# Shaping an antibody against CopZ

CopZ is a small copper-carrying protein from Enterococcus. The site in play covers the loop from its ninth to twelfth residues, the helix that follows, and neighbouring strands and loops.

Target sequence: MEKTVEMAGLSCEGCAANVRERFEAVAGVQSVSIDLSRKTATVTSDQVVDKAALDQALADTKYKIVNELA

Starting antibody Fv: VH: QVQLQESGPGLVKPSETLSLTCTVSGYSIEDIAELGWIRQPPGKGLEWIGSIVDDGFTLYNPSLKTRVTISVDTSKNQFSLKLSSVTAADTAVYYCARSYDGEYADEEEDIHAFDIWGQGTMVTVSS VL: QSALTQPPSASGSPGQSVTISCTGTSSNIGGYSFVSWYQQHPGKAPKLMIYEDSKRPSGVPDRFSGSKSGNTASLTVSGLQAEDEADYYCSSWDENYGGVFGGGTKLTVL

Predicted structure:
Amino acid sequence: MEKTVEMAGLSCEGCAANVRERFEAVAGVQSVSIDLSRKTATVTSDQVVDKAALDQALADTKYKIVNELA
Amino acid sequence: QVQLQESGPGLVKPSETLSLTCTVSGYSIEDIAELGWIRQPPGKGLEWIGSIVDDGFTLYNPSLKTRVTISVDTSKNQFSLKLSSVTAADTAVYYCARSYDGEYADEEEDIHAFDIWGQGTMVTVSS
Amino acid sequence: QSALTQPPSASGSPGQSVTISCTGTSSNIGGYSFVSWYQQHPGKAPKLMIYEDSKRPSGVPDRFSGSKSGNTASLTVSGLQAEDEADYYCSSWDENYGGVFGGGTKLTVL
């Protein structure tokens, strides 16, 4: 399964790495790809991962999901 | 006029901890997206040691990760490097650098690269 | 070991063009990470010349240009001048290793 979200707050390569690590810790997530030029994250998973689970992984950070794309 | 300057001892004994501080002037460290440490052994290339980003998240070169700590002191506008258990292989010029936050680029975009570097400080590991 | 491969040296005569290659993998240059290029004169700190694969910071002459295709990035220096003699490093972000640099290219102006 794949889910792509548009992100706010991705201002650096280390910022992208932070988001990737946080999303990878969500249950069922197998891999995460950050496209820094498009400001998107693509989450590959073996179970349903909804926006709420991803939002919770970003708690207490400046990073936000602003749209779900796919 | 953002400036970065490294400071710390130039000579460190083997097995001890290398400790460096980068002082940022002309800008608040809280407004910089990424702060990094890079080193260069004499006559050799550049090696990224690690970075700290604006929420306190640290990233380390996996080859150094068990020995590296990067931290920030916002009240002093400084960030620091500690590298433990040093050997002669850790002899290098150490640079601090920052990633762009929009204020200093012509296009007012994030640069996603180290656009400002300190002058570097030589650290020699020797008995 | 450098994660990115550069030729150890390059040369050209004044007024000519030279291109320095930087080859990585799909986990860095070939992925979604940006390539940057740094110039370093002897005894000096590196200076950012190219960011986001092909963009120049303010104050960098337009005779410096960058490009990327697949796993390979290139820095082209046209209209070579004596002050262009320096070491040049490419850099990218690797999914697994974080910040990575090429081994450096010593550019000589003949």

Numbering runs sequentially along each chain. All structures and outcomes here are computed, and none has been checked by experiment. Each candidate is built on, and compared with, the best design so far.

## 1. Heavy-chain E34F

After E34F in CDR-H1, how well does the antibody bind?

Prediction: Probably less well. Glutamate rests against target C12 and hydrogen-bonds to the G14 backbone. Phenylalanine cannot make that bond, though with no reliable model of the complex, the cause stays uncertain.

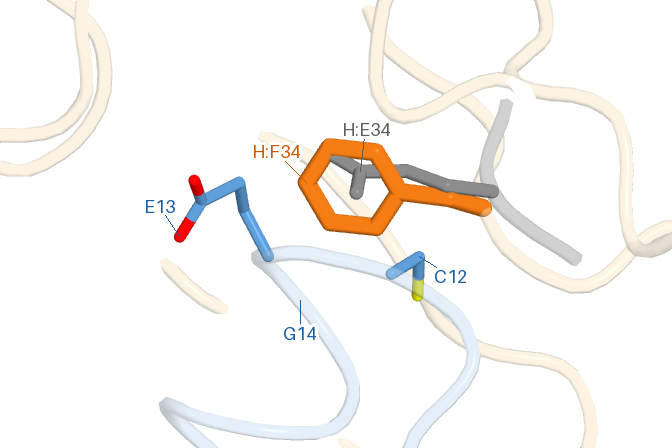
Heavy-chain E34F near target C12, E13 and G14, with the old side chain gray, the new one orange and target residues blue. These views use one predicted model apiece and draw its polar contacts as dashes; the text follows the consensus of the predictions, so the two can differ.

## 2. Heavy-chain H112Y

True or false: H112Y in CDR-H3 weakens binding.

Prediction: False; binding improves, and Y112 is kept. Histidine touches target S11 and L36 and hydrogen-bonds to the S11 backbone. Tyrosine keeps both contacts, adds C12 and bonds to the L10 backbone instead. Its longer ring seems to fit this loop better.

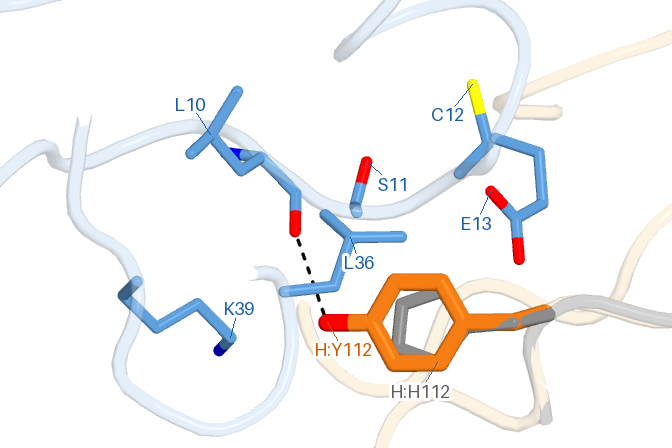
Heavy-chain H112Y with target L10, S11, C12 and L36.

## 3. Light-chain E95Y

How would E95Y in CDR-L3 affect engagement with CopZ?

Prediction: It stays about the same, so E95 remains. Glutamate only grazes target R20 here. Tyrosine lies against R20, bonds to it through the backbone and hydrogen-bonds to target E24, yet these extra contacts bring no clear gain.

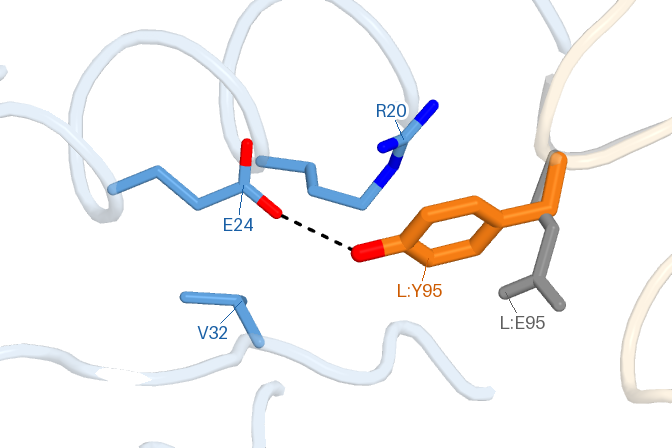
Light-chain E95Y with target R20 and E24.

## 4. Heavy-chain D110K

With D110K in CDR-H3, how does binding fare?

Prediction: Probably far worse. Aspartate touches target S11 and forms a salt bridge with K39. Lysine puts a positive charge beside K39, likely repelling it, and heavy-chain Y112 loses its bond to target L10.

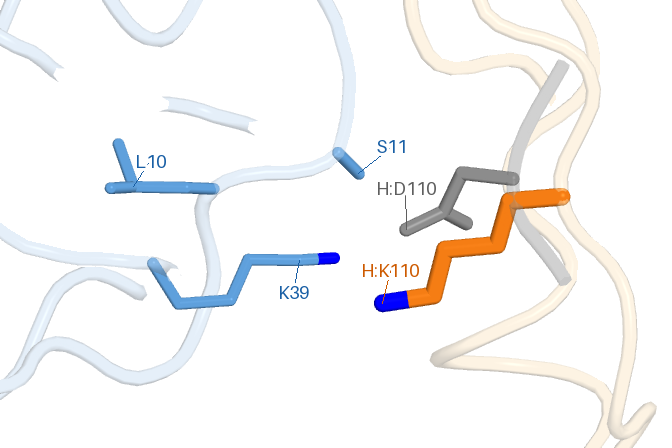
Heavy-chain D110K with target L10, S11 and K39.

## 5. Heavy-chain L59N and D101S

True or false: with L59N in CDR-H2 and D101S in CDR-H3, the antibody no longer binds as well.

Prediction: False; it binds better, and both changes carry forward. Leucine sits against target G14 and A17, which asparagine only brushes. Aspartate grazes target S11 and K62, serine just S11. Heavy-chain V53 gains contact with target C12, while heavy-chain D110 loses its salt bridge. The contacts do not explain the gain, and neither change can be credited alone.

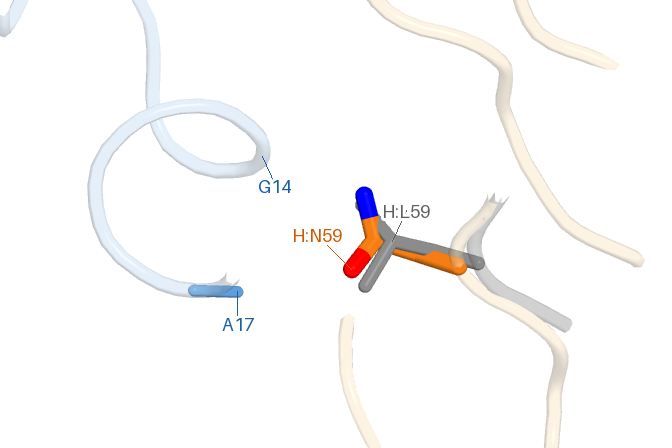
Heavy-chain L59N with target G14 and A17.

## 6. Heavy-chain D54M

What would D54M in CDR-H2 do to engagement?

Prediction: It weakens engagement. Aspartate forms a salt bridge with target K62, while neutral methionine finds no lasting contact. Heavy-chain D110 regains its bridge and V53 reaches target C15, but apparently neither makes up for the lost charge pair.

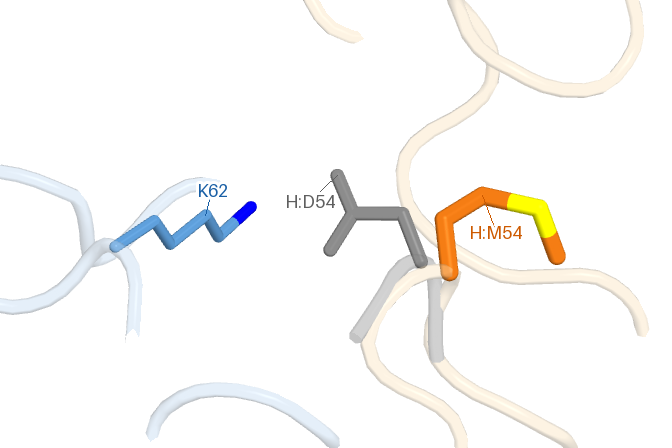
Heavy-chain D54M with target K62.

## 7. Heavy-chain E34R and N59V

After E34R and N59V, how well does the antibody bind?

Prediction: Probably much less well. Before, E34 holds target C12 and the G14 backbone, and N59 skims G14 and A17. Afterwards, no dependable binding arrangement emerges. Replacing E34 is the likelier cause, given candidate 1, but valine may contribute.

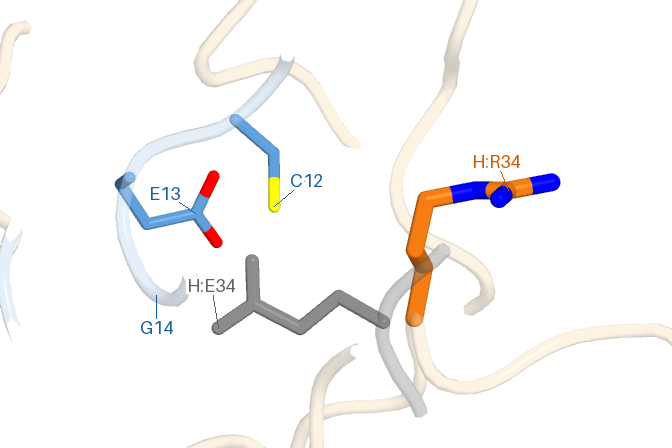
Heavy-chain E34R with target C12, E13 and G14.

## 8. Heavy-chain D110F

True or false: D110F lowers affinity.

Prediction: True, and by a lot. Both residues touch target S11, and the K39 salt bridge is already absent, so the contacts offer no explanation. Together with D110K, this suggests that a small, acidic side chain suits the spot.

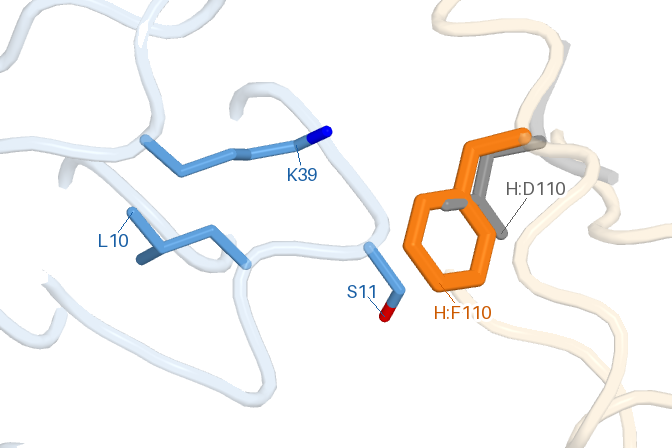
Heavy-chain D110F with target L10, S11 and K39.

## 9. Heavy-chain E103Y

How would E103Y in CDR-H3 alter engagement?

Prediction: It strengthens engagement, and Y103 is kept. Glutamate has no stable contact, whereas tyrosine settles against target G9 and K62. A flat ring plausibly suits glycine's exposed backbone and lysine's hydrocarbon stem. Heavy-chain S101 also gains a hydrogen bond to target S11.

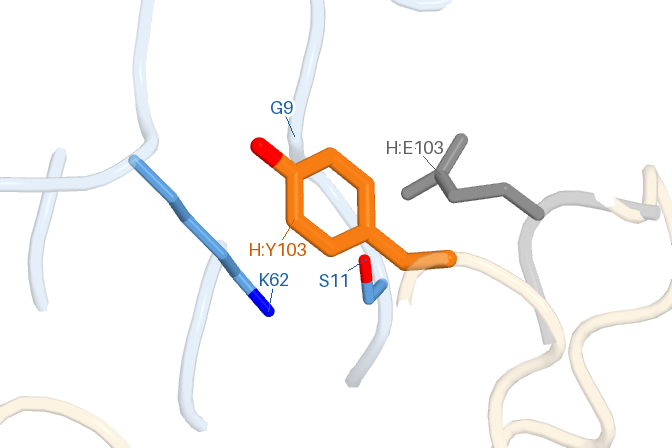
Heavy-chain E103Y with target G9, S11 and K62.

## 10. Heavy-chain Y112K

With Y112K, how does binding compare?

Prediction: Probably worse. Tyrosine now hydrogen-bonds to target K39 as well as the L10 backbone, while touching S11, C12 and L36. Lysine retains only S11 and L36, suggesting that a flexible, charged chain cannot stand in for the ring and its hydroxyl.

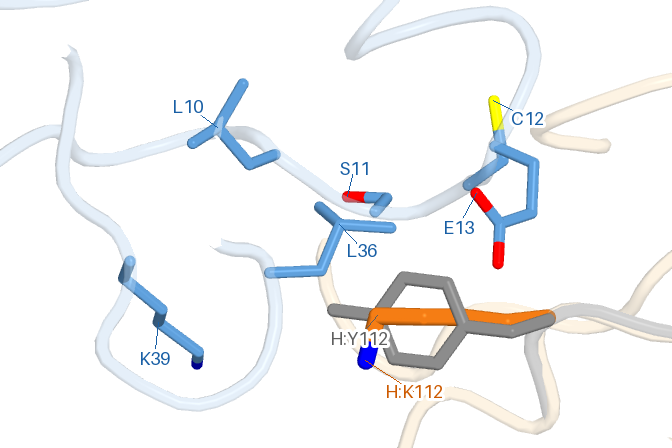
Heavy-chain Y112K with target L10, S11, C12, L36 and K39.

## 11. Light-chain F34N

True or false: F34N in CDR-L1 reduces binding.

Prediction: True. Phenylalanine covers target L36 and S37, and its backbone bonds to E13. Asparagine makes only glancing contact with E13 and L36, probably leaving the greasy leucine poorly covered. Heavy-chain Y112 gains a bond to the L36 backbone, but heavy-chain D55 loses a salt bridge with target R22.

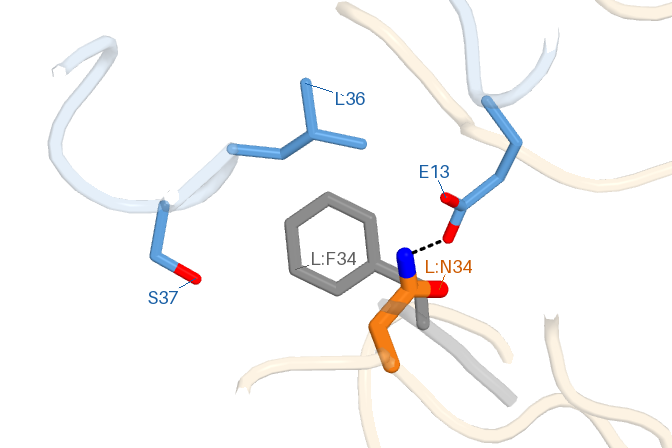
Light-chain F34N with target E13, L36 and S37.

## 12. Heavy-chain Y112I

How would Y112I affect engagement?

Prediction: It weakens engagement. Isoleucine touches target S11, C12, E13 and L36 but cannot make tyrosine's hydrogen bonds. Heavy-chain V53 and Y103 and light-chain E95 each lose a contact too. Hydrophobic packing alone seems insufficient here.

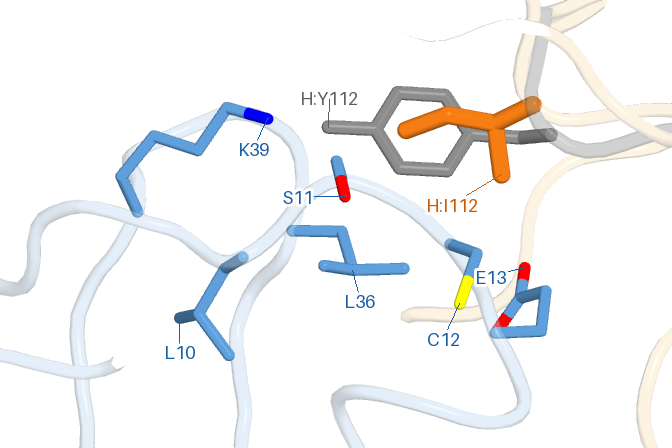
Heavy-chain Y112I with target L10, S11, C12, E13 and L36.

## 13. Heavy-chain Y104D

After Y104D in CDR-H3, how well does the antibody bind?

Prediction: Probably less well. Tyrosine just brushes target K62, and aspartate makes no persistent contact despite its complementary charge. So small a contact hardly explains the drop; the ring may help shape its own loop.

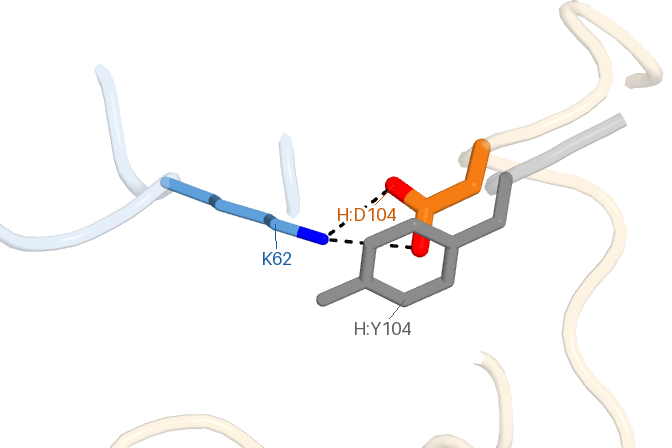
Heavy-chain Y104D with target K62.

## 14. Heavy-chain S101N and Y104Q

True or false: with S101N and Y104Q, binding falls below that of the best design so far.

Prediction: True, far below. Serine's hydrogen bond to target S11 gives way to asparagine's faint contacts with S11 and K62. Glutamine loses tyrosine's light touch on K62. Heavy-chain Y103 also leaves target G9 and K62, suggesting a disturbed loop, though the blame cannot be divided.

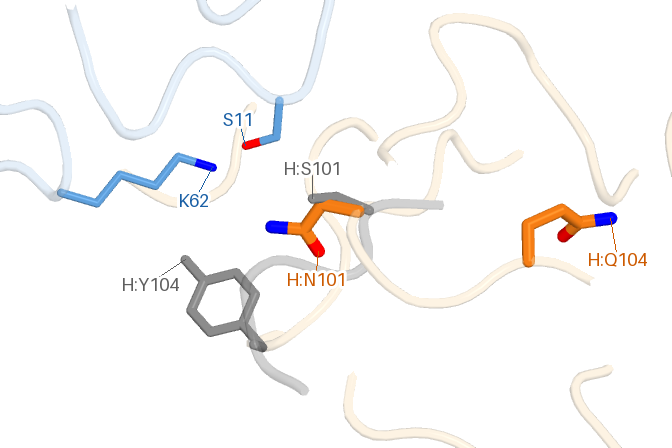
Heavy-chain S101N and Y104Q with target S11 and K62.

## 15. Heavy-chain F57H

What would F57H in CDR-H2 do to engagement?

Prediction: It leaves engagement about the same, so F57 stays. Phenylalanine spans target A17, N18 and E21. Histidine touches only N18 but hydrogen-bonds to it, and light-chain Y32 gains a backbone bond to target L36. The new bonds may offset the lost packing.

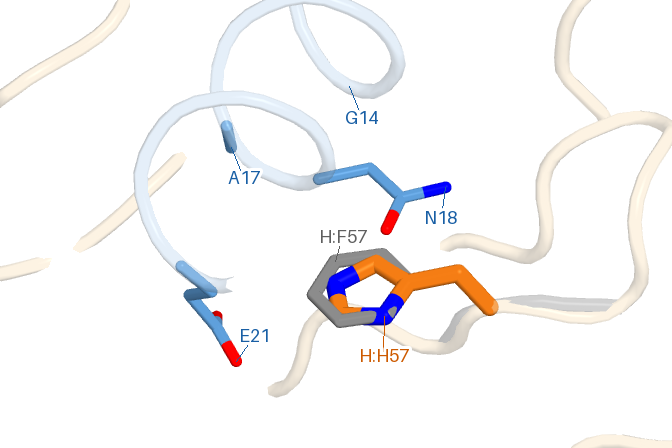
Heavy-chain F57H with target A17, N18 and E21.

## 16. Heavy-chain Y112D

With Y112D, how does binding fare?

Prediction: Probably far worse. Of tyrosine's contacts, aspartate keeps only target C12. It bonds to the E13 backbone but sits near that residue's negative charge, which likely adds repulsion to the loss of the ring. Heavy-chain V53 also loses C12, and light-chain E95 its bonds to target R20.

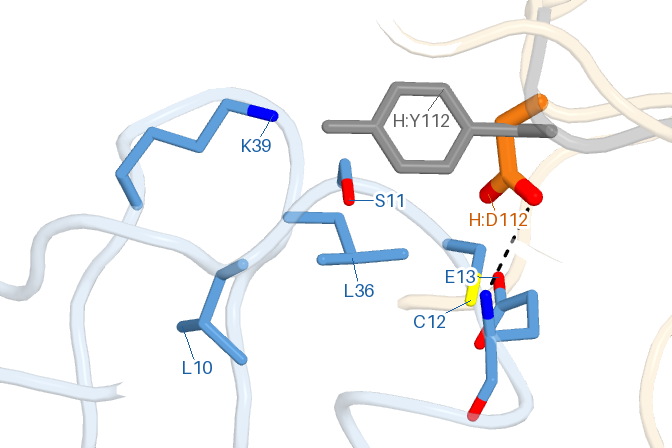
Heavy-chain Y112D with target L10, S11, C12, E13 and L36.

## 17. Heavy-chain S101Y and light-chain Y32R

True or false: heavy-chain S101Y with light-chain Y32R in CDR-L1 weakens binding.

Prediction: True, sharply. Heavy-chain Y101 touches target S11 without serine's hydrogen bond. Light-chain Y32 lies against target I34 and D35; arginine drops I34 and forms a salt bridge with D35, but approaches the positive R38. Heavy-chain V53 loses C12, and Y103 loses G9 and K62. Either change could be responsible.

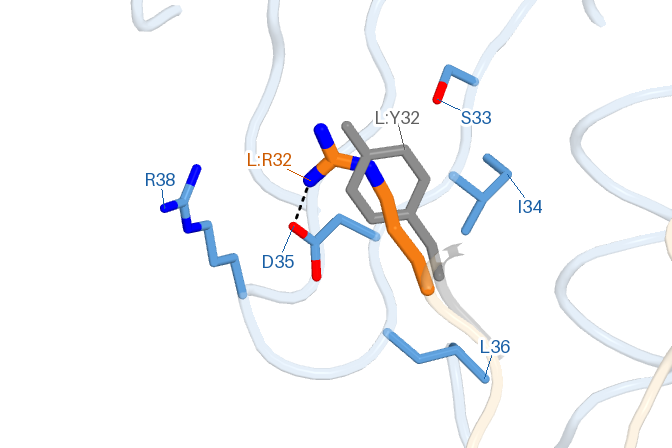
Light-chain Y32R with target I34, D35 and R38.

## What CopZ wants from a binder

The best design is candidate 9, carrying heavy-chain H112Y, L59N, D101S and E103Y. It is confidently modelled and predicted to bind far better than the start.

Final design: VH: QVQLQESGPGLVKPSETLSLTCTVSGYSIEDIAELGWIRQPPGKGLEWIGSIVDDGFTNYNPSLKTRVTISVDTSKNQFSLKLSSVTAADTAVYYCARSYSGYYADEEEDIYAFDIWGQGTMVTVSS VL: QSALTQPPSASGSPGQSVTISCTGTSSNIGGYSFVSWYQQHPGKAPKLMIYEDSKRPSGVPDRFSGSKSGNTASLTVSGLQAEDEADYYCSSWDENYGGVFGGGTKLTVL

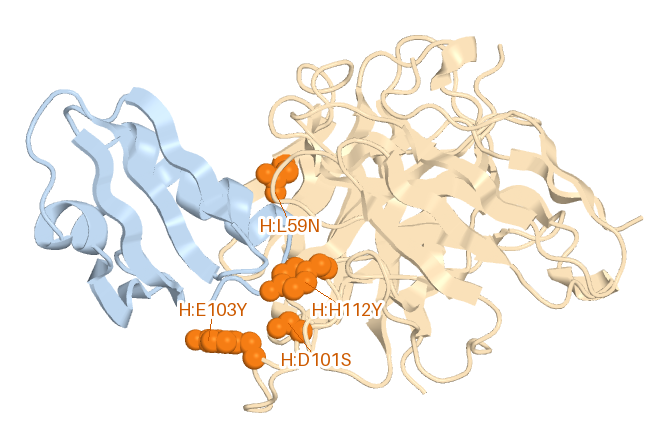
The final complex, with CopZ pale blue, the antibody pale orange and side chains that differ from the start as orange spheres.

The predictions favor a close fit around target G9 through G14. On the heavy chain, that means tyrosine at 112 to combine packing with hydrogen bonds, tyrosine at 103 against target G9 and K62, and glutamate at 34 for the G14 backbone. They also favor aspartate at 54 opposite K62, aspartate at 110 near S11 and K39, and tyrosine at 104. A small serine at 101 looks suitable, although it is never changed alone.

On the light chain, the predictions favor phenylalanine at 34 over target L36. There is more freedom at light-chain 95, which accepts glutamate or tyrosine, and at heavy-chain 57, which accepts phenylalanine or histidine.

They disfavor like charges beside target K39 or E13, bulky replacements at heavy-chain 34 and 110, and changes that pull heavy-chain Y103 away from CopZ.